Client: My target is a bacterial MEKHLA domain-containing protein, possibly just one domain of it.

Target sequence: MRSIEETRILLDLIDLSFLRRTGVALPVPPGVPDRYDWLHREAPYSLLSHDTAADPVFTYVNEMALHSFGYGYSEMLSLPSRLSAGPADQAERNRLLAQVRQNGIAFNYEGLRRTKNGNTFQIYDGIIWVVEDQERKVIGQAALFWPTDALRPDWWNIPGPK

Starting minibinder: SNEELIEELVALVEELSEAETEEEKQEIAEEIRDVLNSIESEEAFDFPKDVMQRLVERFLNGEAEEAIIQTLLANAPIIRALHRRSQ

A model of the two together, with the target as the first chain:
């Protein structure tokens, strides 16, 4: 199991990679005393990443993602990311991955995802981006998404694609 | 009903965000706690409800007031949307 320090280091890289692609850090409310604790434990959006293997495995999941997918923490970190995909999205997945390959980021990541028990749920306003280490080497891919289409809070300041 | 309690929760969180005095904020936060405790947990929204319960306790203990209000404001409409979808 990854240590707390290793998890915070990875989350910092996920956040920095997002900043590089969008111009803003991952959105959190003003005044959050520990932004990485908030992202992990309190964020209303799912945040996760996988590695660069041929069959990628999850490397980070926040608590919102764990509850949405119905896995335990250690269990999800051994899970191939393809097992969380919905039944009808191969072409859309390929389009989004191509955009990430070409641009480093893709918006409008949406559709159905699959839980541990085989149920599905809809994701909204999803974003996928390349994660790099301190030397700018690609080490994985991250995603975020919301569980509903409810109005976003004012601190959700991410520019949409044009 | 859960629907009525969830609507009350959304309204109370909005009231908390608009409260001007610490006395008002404390009274509203206590009402939010009571409403959250009265809502029967459903798998659809149990995590954001748990987050809100933890946040309200921290608020009543005097922690990170603005960040907590803003996190509550994001979570309450999500609970409402998830509840409606599960019906």
């Amino acid at each position: 199991m990854r240590s707390i320090e290793e998890t915070r280091i990875l989350l910092d890289l996920i956040d920095l990679s997002f900043l590089r692609r969008t111009g803003v850090a991952l959105p959190v409310p003003p005044g959050v005393p520990d932004r990485y604790d908030w992202l992990h434990r309190e964020a209303p959006y799912s945040l996760l990443s996988h590695d660069t293997a041929a069959d990628p495995v999850f490397t980070y999941v926040n608590e919102m993602a764990l509850h949405s997918f119905g896995y335990g923490y250690s269990e999800m970190l051994s899970l191939p990311s393809r097992l969380s995909a919905g039944p009808a999205d191969q072409a859309e997945r390929n389009r989004l991955l191509a955009q990430v390959r070409q641009n480093g980021i893709a918006f409008n990541y949406e559709g159905l995802r699959r839980t541990k028990n085989g149920n599905t749920f809809q994701i909204y306003d999803g974003i996928i981006w390349v994660v790099e280490d301190q030397e700018r080497k690609v080490i994985g891919q991250a995603a975020l998404f919301w569980p509903t289409d409810a109005l976003r809070p004012d601190w959700w300041n991410i520019p949409g694609p044009k | 009903s859960n629907e009525e309690l969830i609507e009350e929760l959304v309204a109370l969180v909005e009231e908390l965000s608009e409260a001007e005095t610490e006395e008002e904020k404390q009274e509203i936060a206590e009402e939010i706690r009571d409403v959250l405790n009265s809502i029967e947990s459903e798998e659809a929204f149990d995590f954001p409800k748990d987050v809100m319960q933890r946040l309200v306790e921290r608020f009543l203990n005097g922690e990170a007031e603005e960040a907590i209000i803003q996190t509550l404001l994001a979570n309450a409409p999500i609970i409402r949307a998830l509840h409606r979808r599960s019906q």

What is the site like?

Consultant: The binder's helix 3 faces a charged patch around the target's Arg41, Glu42 and Glu63. Helix 4 runs along the target's Trp38 and its proline-rich loops. All structures and effects here are computed, and none has been confirmed by experiment.

Client: What does the trial of A67Q/P77R give?

Consultant: The pair is expected to reduce affinity sharply. In helix 4, Gln67 keeps alanine's contacts with target Gly31 and Val32, while Arg77 reaches target Leu151, where proline only grazed Ala150. Packing on target Pro33 and Pro153 is lost, suggesting a shifted helix, though neither replacement can be blamed alone.

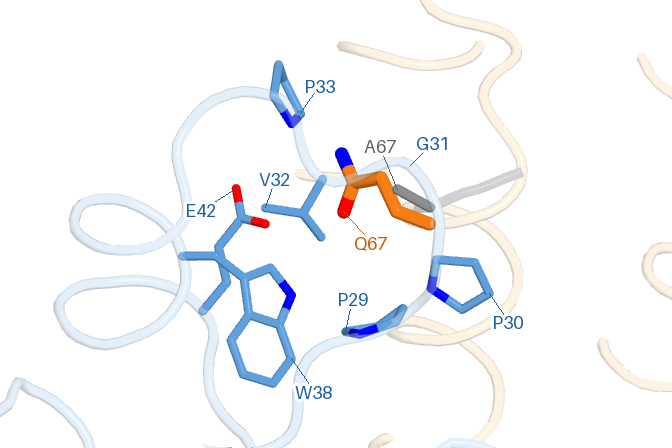
A67Q beside target Gly31 and Val32, with the old side chain gray, the new one orange and target residues blue. In every panel, a dashed line is a polar contact in that particular model; the text counts only contacts that most of the models share.

Client: And R54D?

Consultant: By the model, it is far less likely to bind. Arg54 in helix 3 forms a salt bridge with target Glu63, despite lying near target Arg41. Aspartate would probably repel that glutamate, but the variant cannot be placed reliably.

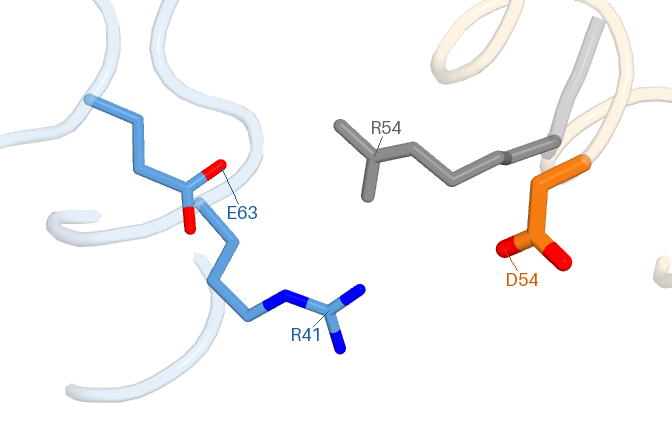
R54D laid onto the earlier design's pose, near target Arg41 and Glu63.

Client: What about F47H?

Consultant: The modelled interaction gets stronger, and His47 joins the working design. Both rings rest against target Glu63, Met64 and His67 from helix 3. The contacts alone don't explain the gain, though a smaller, polar ring may suit this partly charged surface.

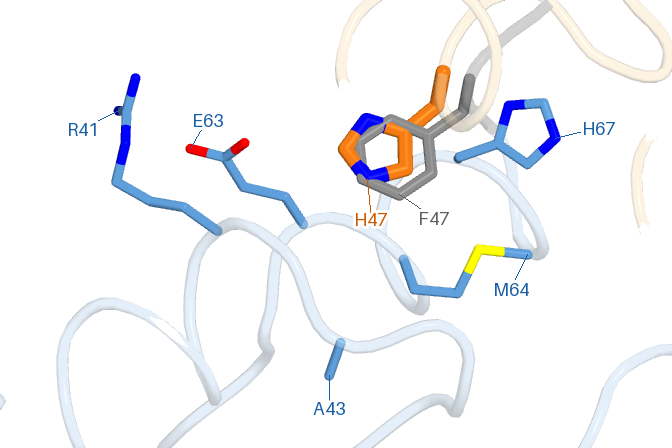
F47H among target Glu63, Met64 and His67.

Client: How does L55Y fare?

Consultant: It is expected to reduce affinity greatly. Leucine in helix 3 only brushes target Glu42, whereas tyrosine presses against it. Binder Arg58 loses its salt bridge there, and binder Arg54 switches from target Glu63 to Glu42, so the bulk seems to disrupt the charge pairing.

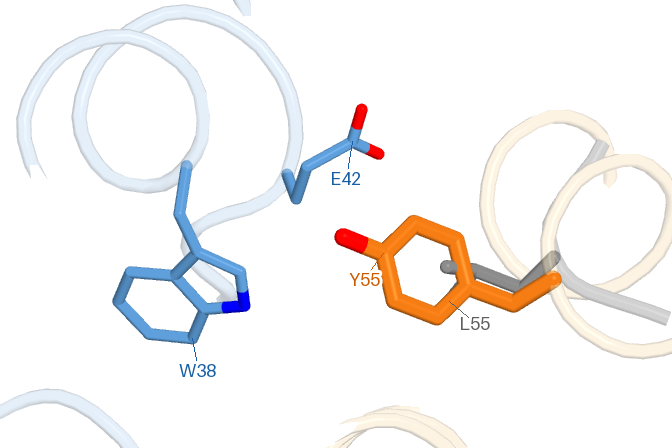
L55Y near target Trp38 and Glu42.

Client: And A44S/A81S together?

Consultant: Predicted affinity stays about level, so neither is kept. Loop residue 44 hydrogen-bonds to target His67 through its backbone, which serine preserves. In helix 4, Ser81 sits on target Thr148 as alanine does.

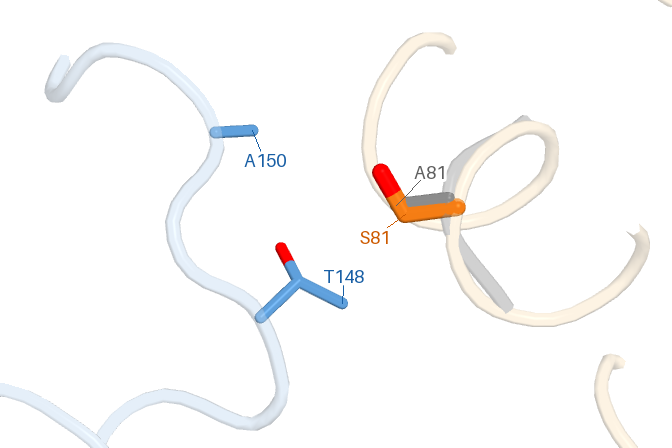
A81S, from the paired trial, near target Thr148 and Ala150.

Client: What about A81S by itself?

Consultant: The modelled interaction is essentially unchanged. Contact with target Thr148 persists, and the hydroxyl appears to add nothing. The working design retains Ala81.

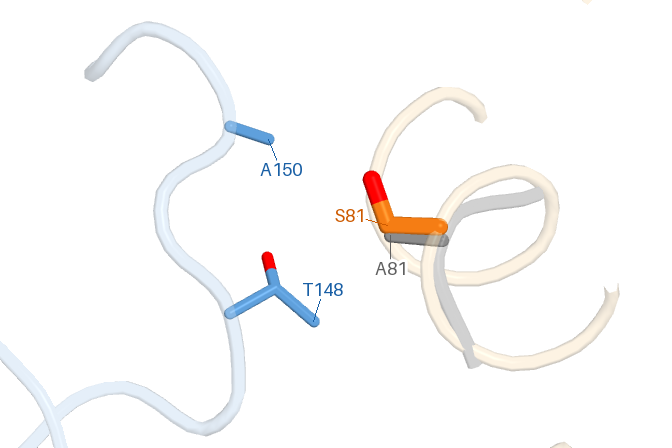
A81S beside target Thr148 and Ala150.

Client: What comes of L55M/Q70W?

Consultant: The modelled interaction gets much weaker. Trp70 in helix 4 keeps glutamine's contacts with target Pro29 and Trp155, adding Trp38, Pro44 and Pro153. Met55 leans on target Glu42, and binder Arg54 again leaves target Glu63 for it. That echo of L55Y casts suspicion on position 55, but the effects can't be separated.

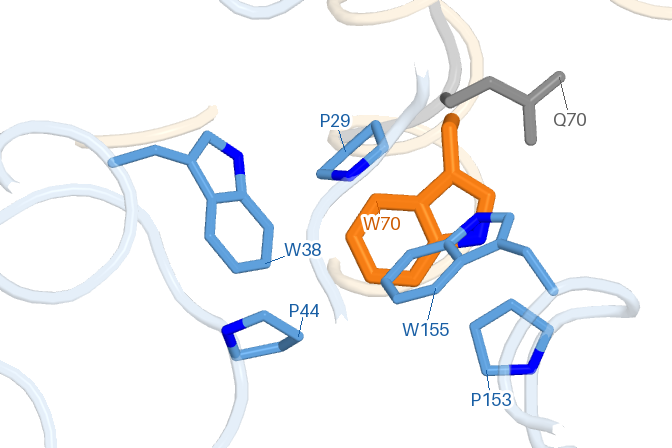
Q70W among target Pro29, Trp38, Pro44, Pro153 and Trp155.

Client: And F45Y/H47Y?

Consultant: It is about as likely to bind, by the model, and is set aside. Tyr45 loses phenylalanine's faint contact from the loop to target His67. Tyr47 keeps histidine's packing and adds hydrogen bonds to target Glu63 and the Arg41 backbone. Such bonds may merely replace bonds to water.

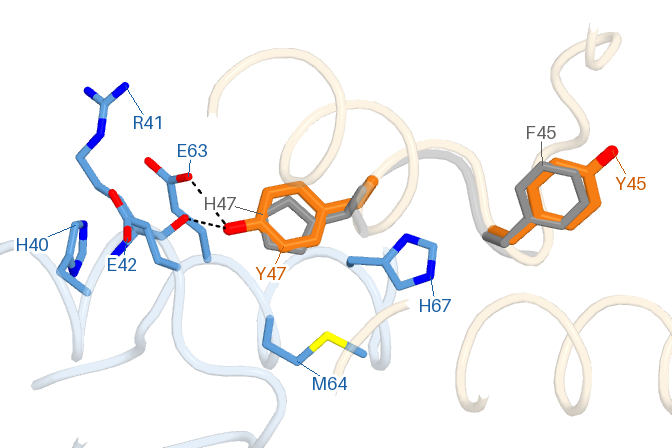
H47Y and F45Y near target Arg41, Glu63, Met64 and His67.

Client: What does D34S/N75H do?

Consultant: It is expected to enhance affinity, and both replacements enter the working design. Asn75 in helix 4 hardly reaches target Glu42 and Pro44, while histidine hydrogen-bonds to the former's backbone and packs against the latter. Residue 34, in helix 2, has no stable target contact either way. His75 is thus the likelier cause, though it isn't tested alone.

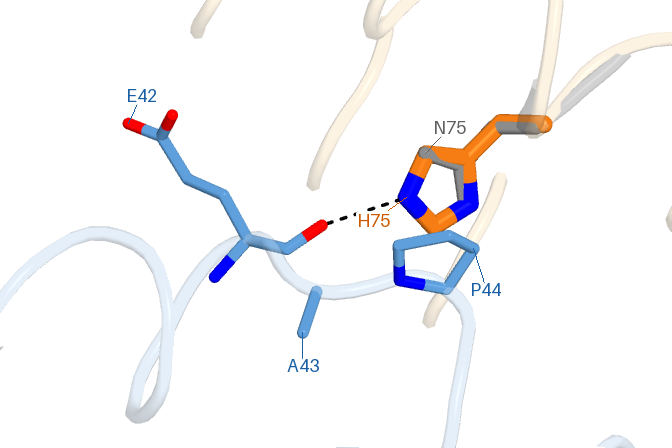
N75H beside target Glu42, Ala43 and Pro44.

Client: How about A67G/T71N?

Consultant: Binding becomes much less likely, by the model. Gly67 gives up alanine's packing on target Gly31 and Val32. Asn71 keeps threonine's hydrogen bond to target Trp38 and adds one to Glu42, but binder Gln70 loses target Pro29. Both new residues are poor helix formers and may loosen helix 4.

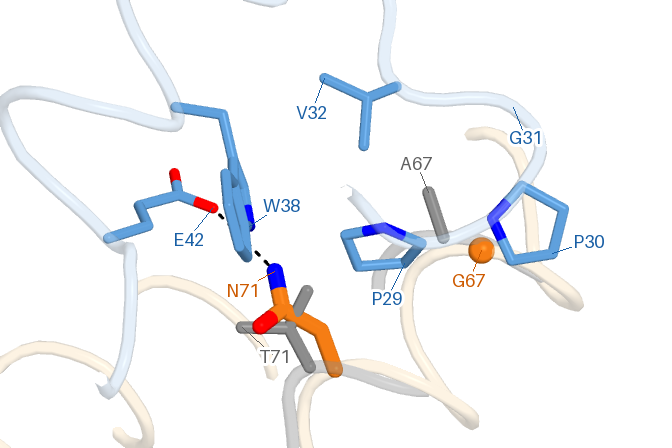
T71N and A67G near target Gly31, Val32, Trp38 and Glu42.

Client: And A81G?

Consultant: Expected affinity hardly moves, and alanine stays. Glycine loses most of the contact with target Thr148, which suggests that this contact contributes little.

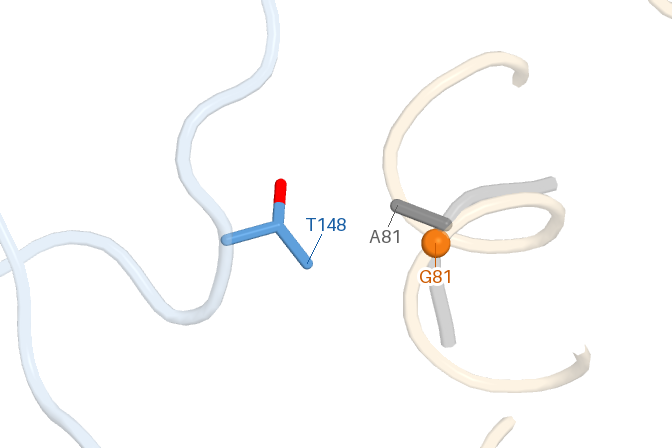
A81G opposite target Thr148.

Client: What happens with T71Y/H75V?

Consultant: The modelled interaction gets far weaker. Tyr71 trades the hydrogen bond to target Trp38 for one to the Glu42 backbone. Val75 still touches target Pro44 but cannot make histidine's hydrogen bond. Other helix 4 residues lose packing, perhaps displaced by the tyrosine, though either replacement could be responsible.

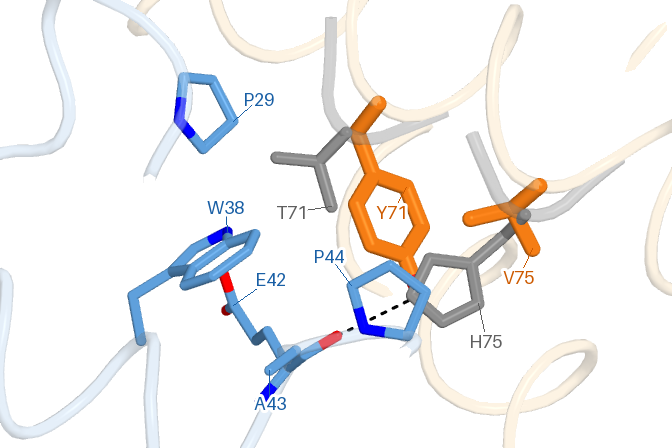
T71Y and H75V near target Trp38, Glu42 and Pro44.

Client: And E43P/Q70E?

Consultant: The model finds binding about equally likely, so the working design stands. Binder loop residue 43 skims target His67 before and after, and Glu70 lies against target Pro29 and Trp155 like the similarly shaped glutamine. Binder Glu66 gains contact with target Pro30, to no evident benefit.

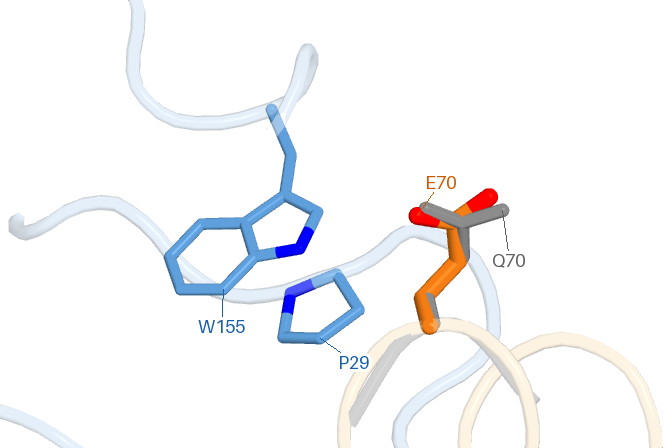
Q70E beside target Pro29 and Trp155.

Client: What about D46E?

Consultant: No real change in affinity is expected, and Asp46 remains. The longer side chain in helix 3 loses aspartate's hydrogen bond to target His67, so that bond looks dispensable.

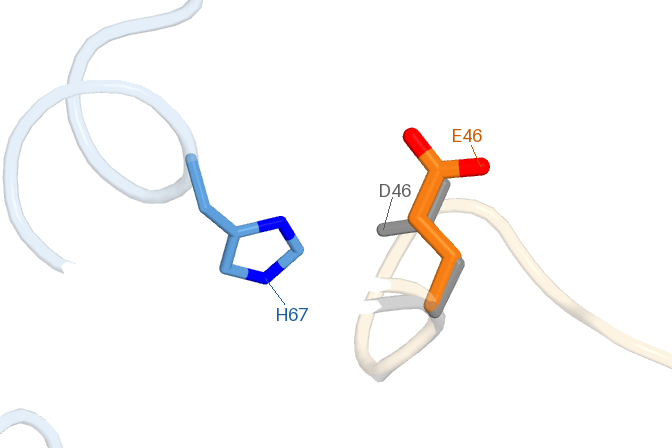
D46E near target His67.

Client: And A44N?

Consultant: The modelled interaction holds steady, and the replacement is not kept. As with alanine and serine, the bond to target His67 comes from the backbone, which probably explains the tolerance.

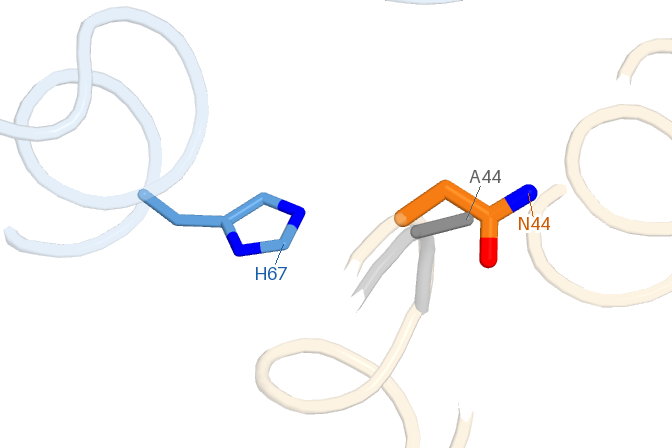
A44N beside target His67.

Client: How does A81P fare?

Consultant: It is expected to reduce affinity severely. Proline still touches target Thr148, so contacts don't account for it. Since serine and glycine are tolerated, the likely cause is that proline, lacking a backbone amide hydrogen, distorts helix 4.

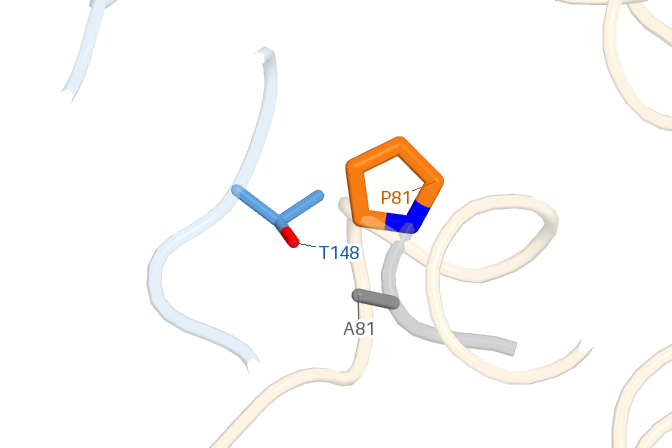
A81P next to target Thr148.

Client: Which design comes out best overall?

Consultant: The one carrying D34S/F47H/N75H, which by the model is far more likely to bind than the start and has a confidently predicted interface.

Final sequence: SNEELIEELVALVEELSEAETEEEKQEIAEEIRSVLNSIESEEAFDHPKDVMQRLVERFLNGEAEEAIIQTLLAHAPIIRALHRRSQ

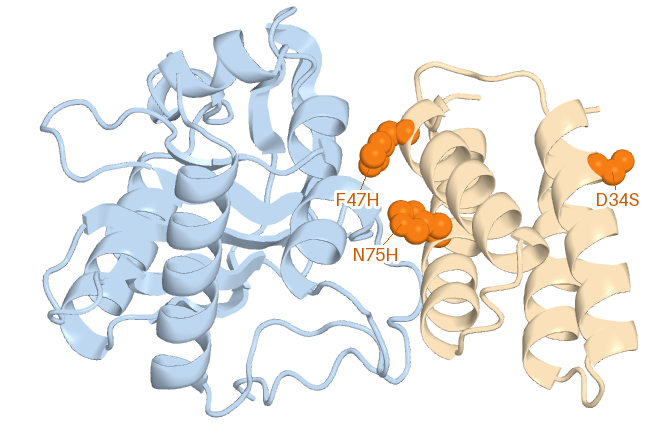
The whole final complex, with the target pale blue, the binder pale orange and the side chains changed by D34S/F47H/N75H as orange spheres.

Client: So what does this target want from a binder?

Consultant: On helix 3, the predictions favor histidine over phenylalanine at 47, against target Glu63, Met64 and His67, and tyrosine may serve too. They favor arginines at 54 and 58, paired with target Glu63 and Glu42 respectively, and leucine at 55, which leaves those pairs undisturbed.

On helix 4, they favor alanine at 67 against target Gly31 and Val32, threonine at 71 bonding to target Trp38, and histidine at 75 reaching target Pro44 and the Glu42 backbone, although that evidence comes from paired replacements. Glutamine or glutamate fits at 70, and binder positions 44, 46 and 81 tolerate modest changes.

The predictions argue against an acid at 54, crowding target Glu42 from 55, and proline at 81. Be wary of adding bulk along helix 4 just to gain contacts, since several such variants lose existing interactions and are predicted to bind much more weakly.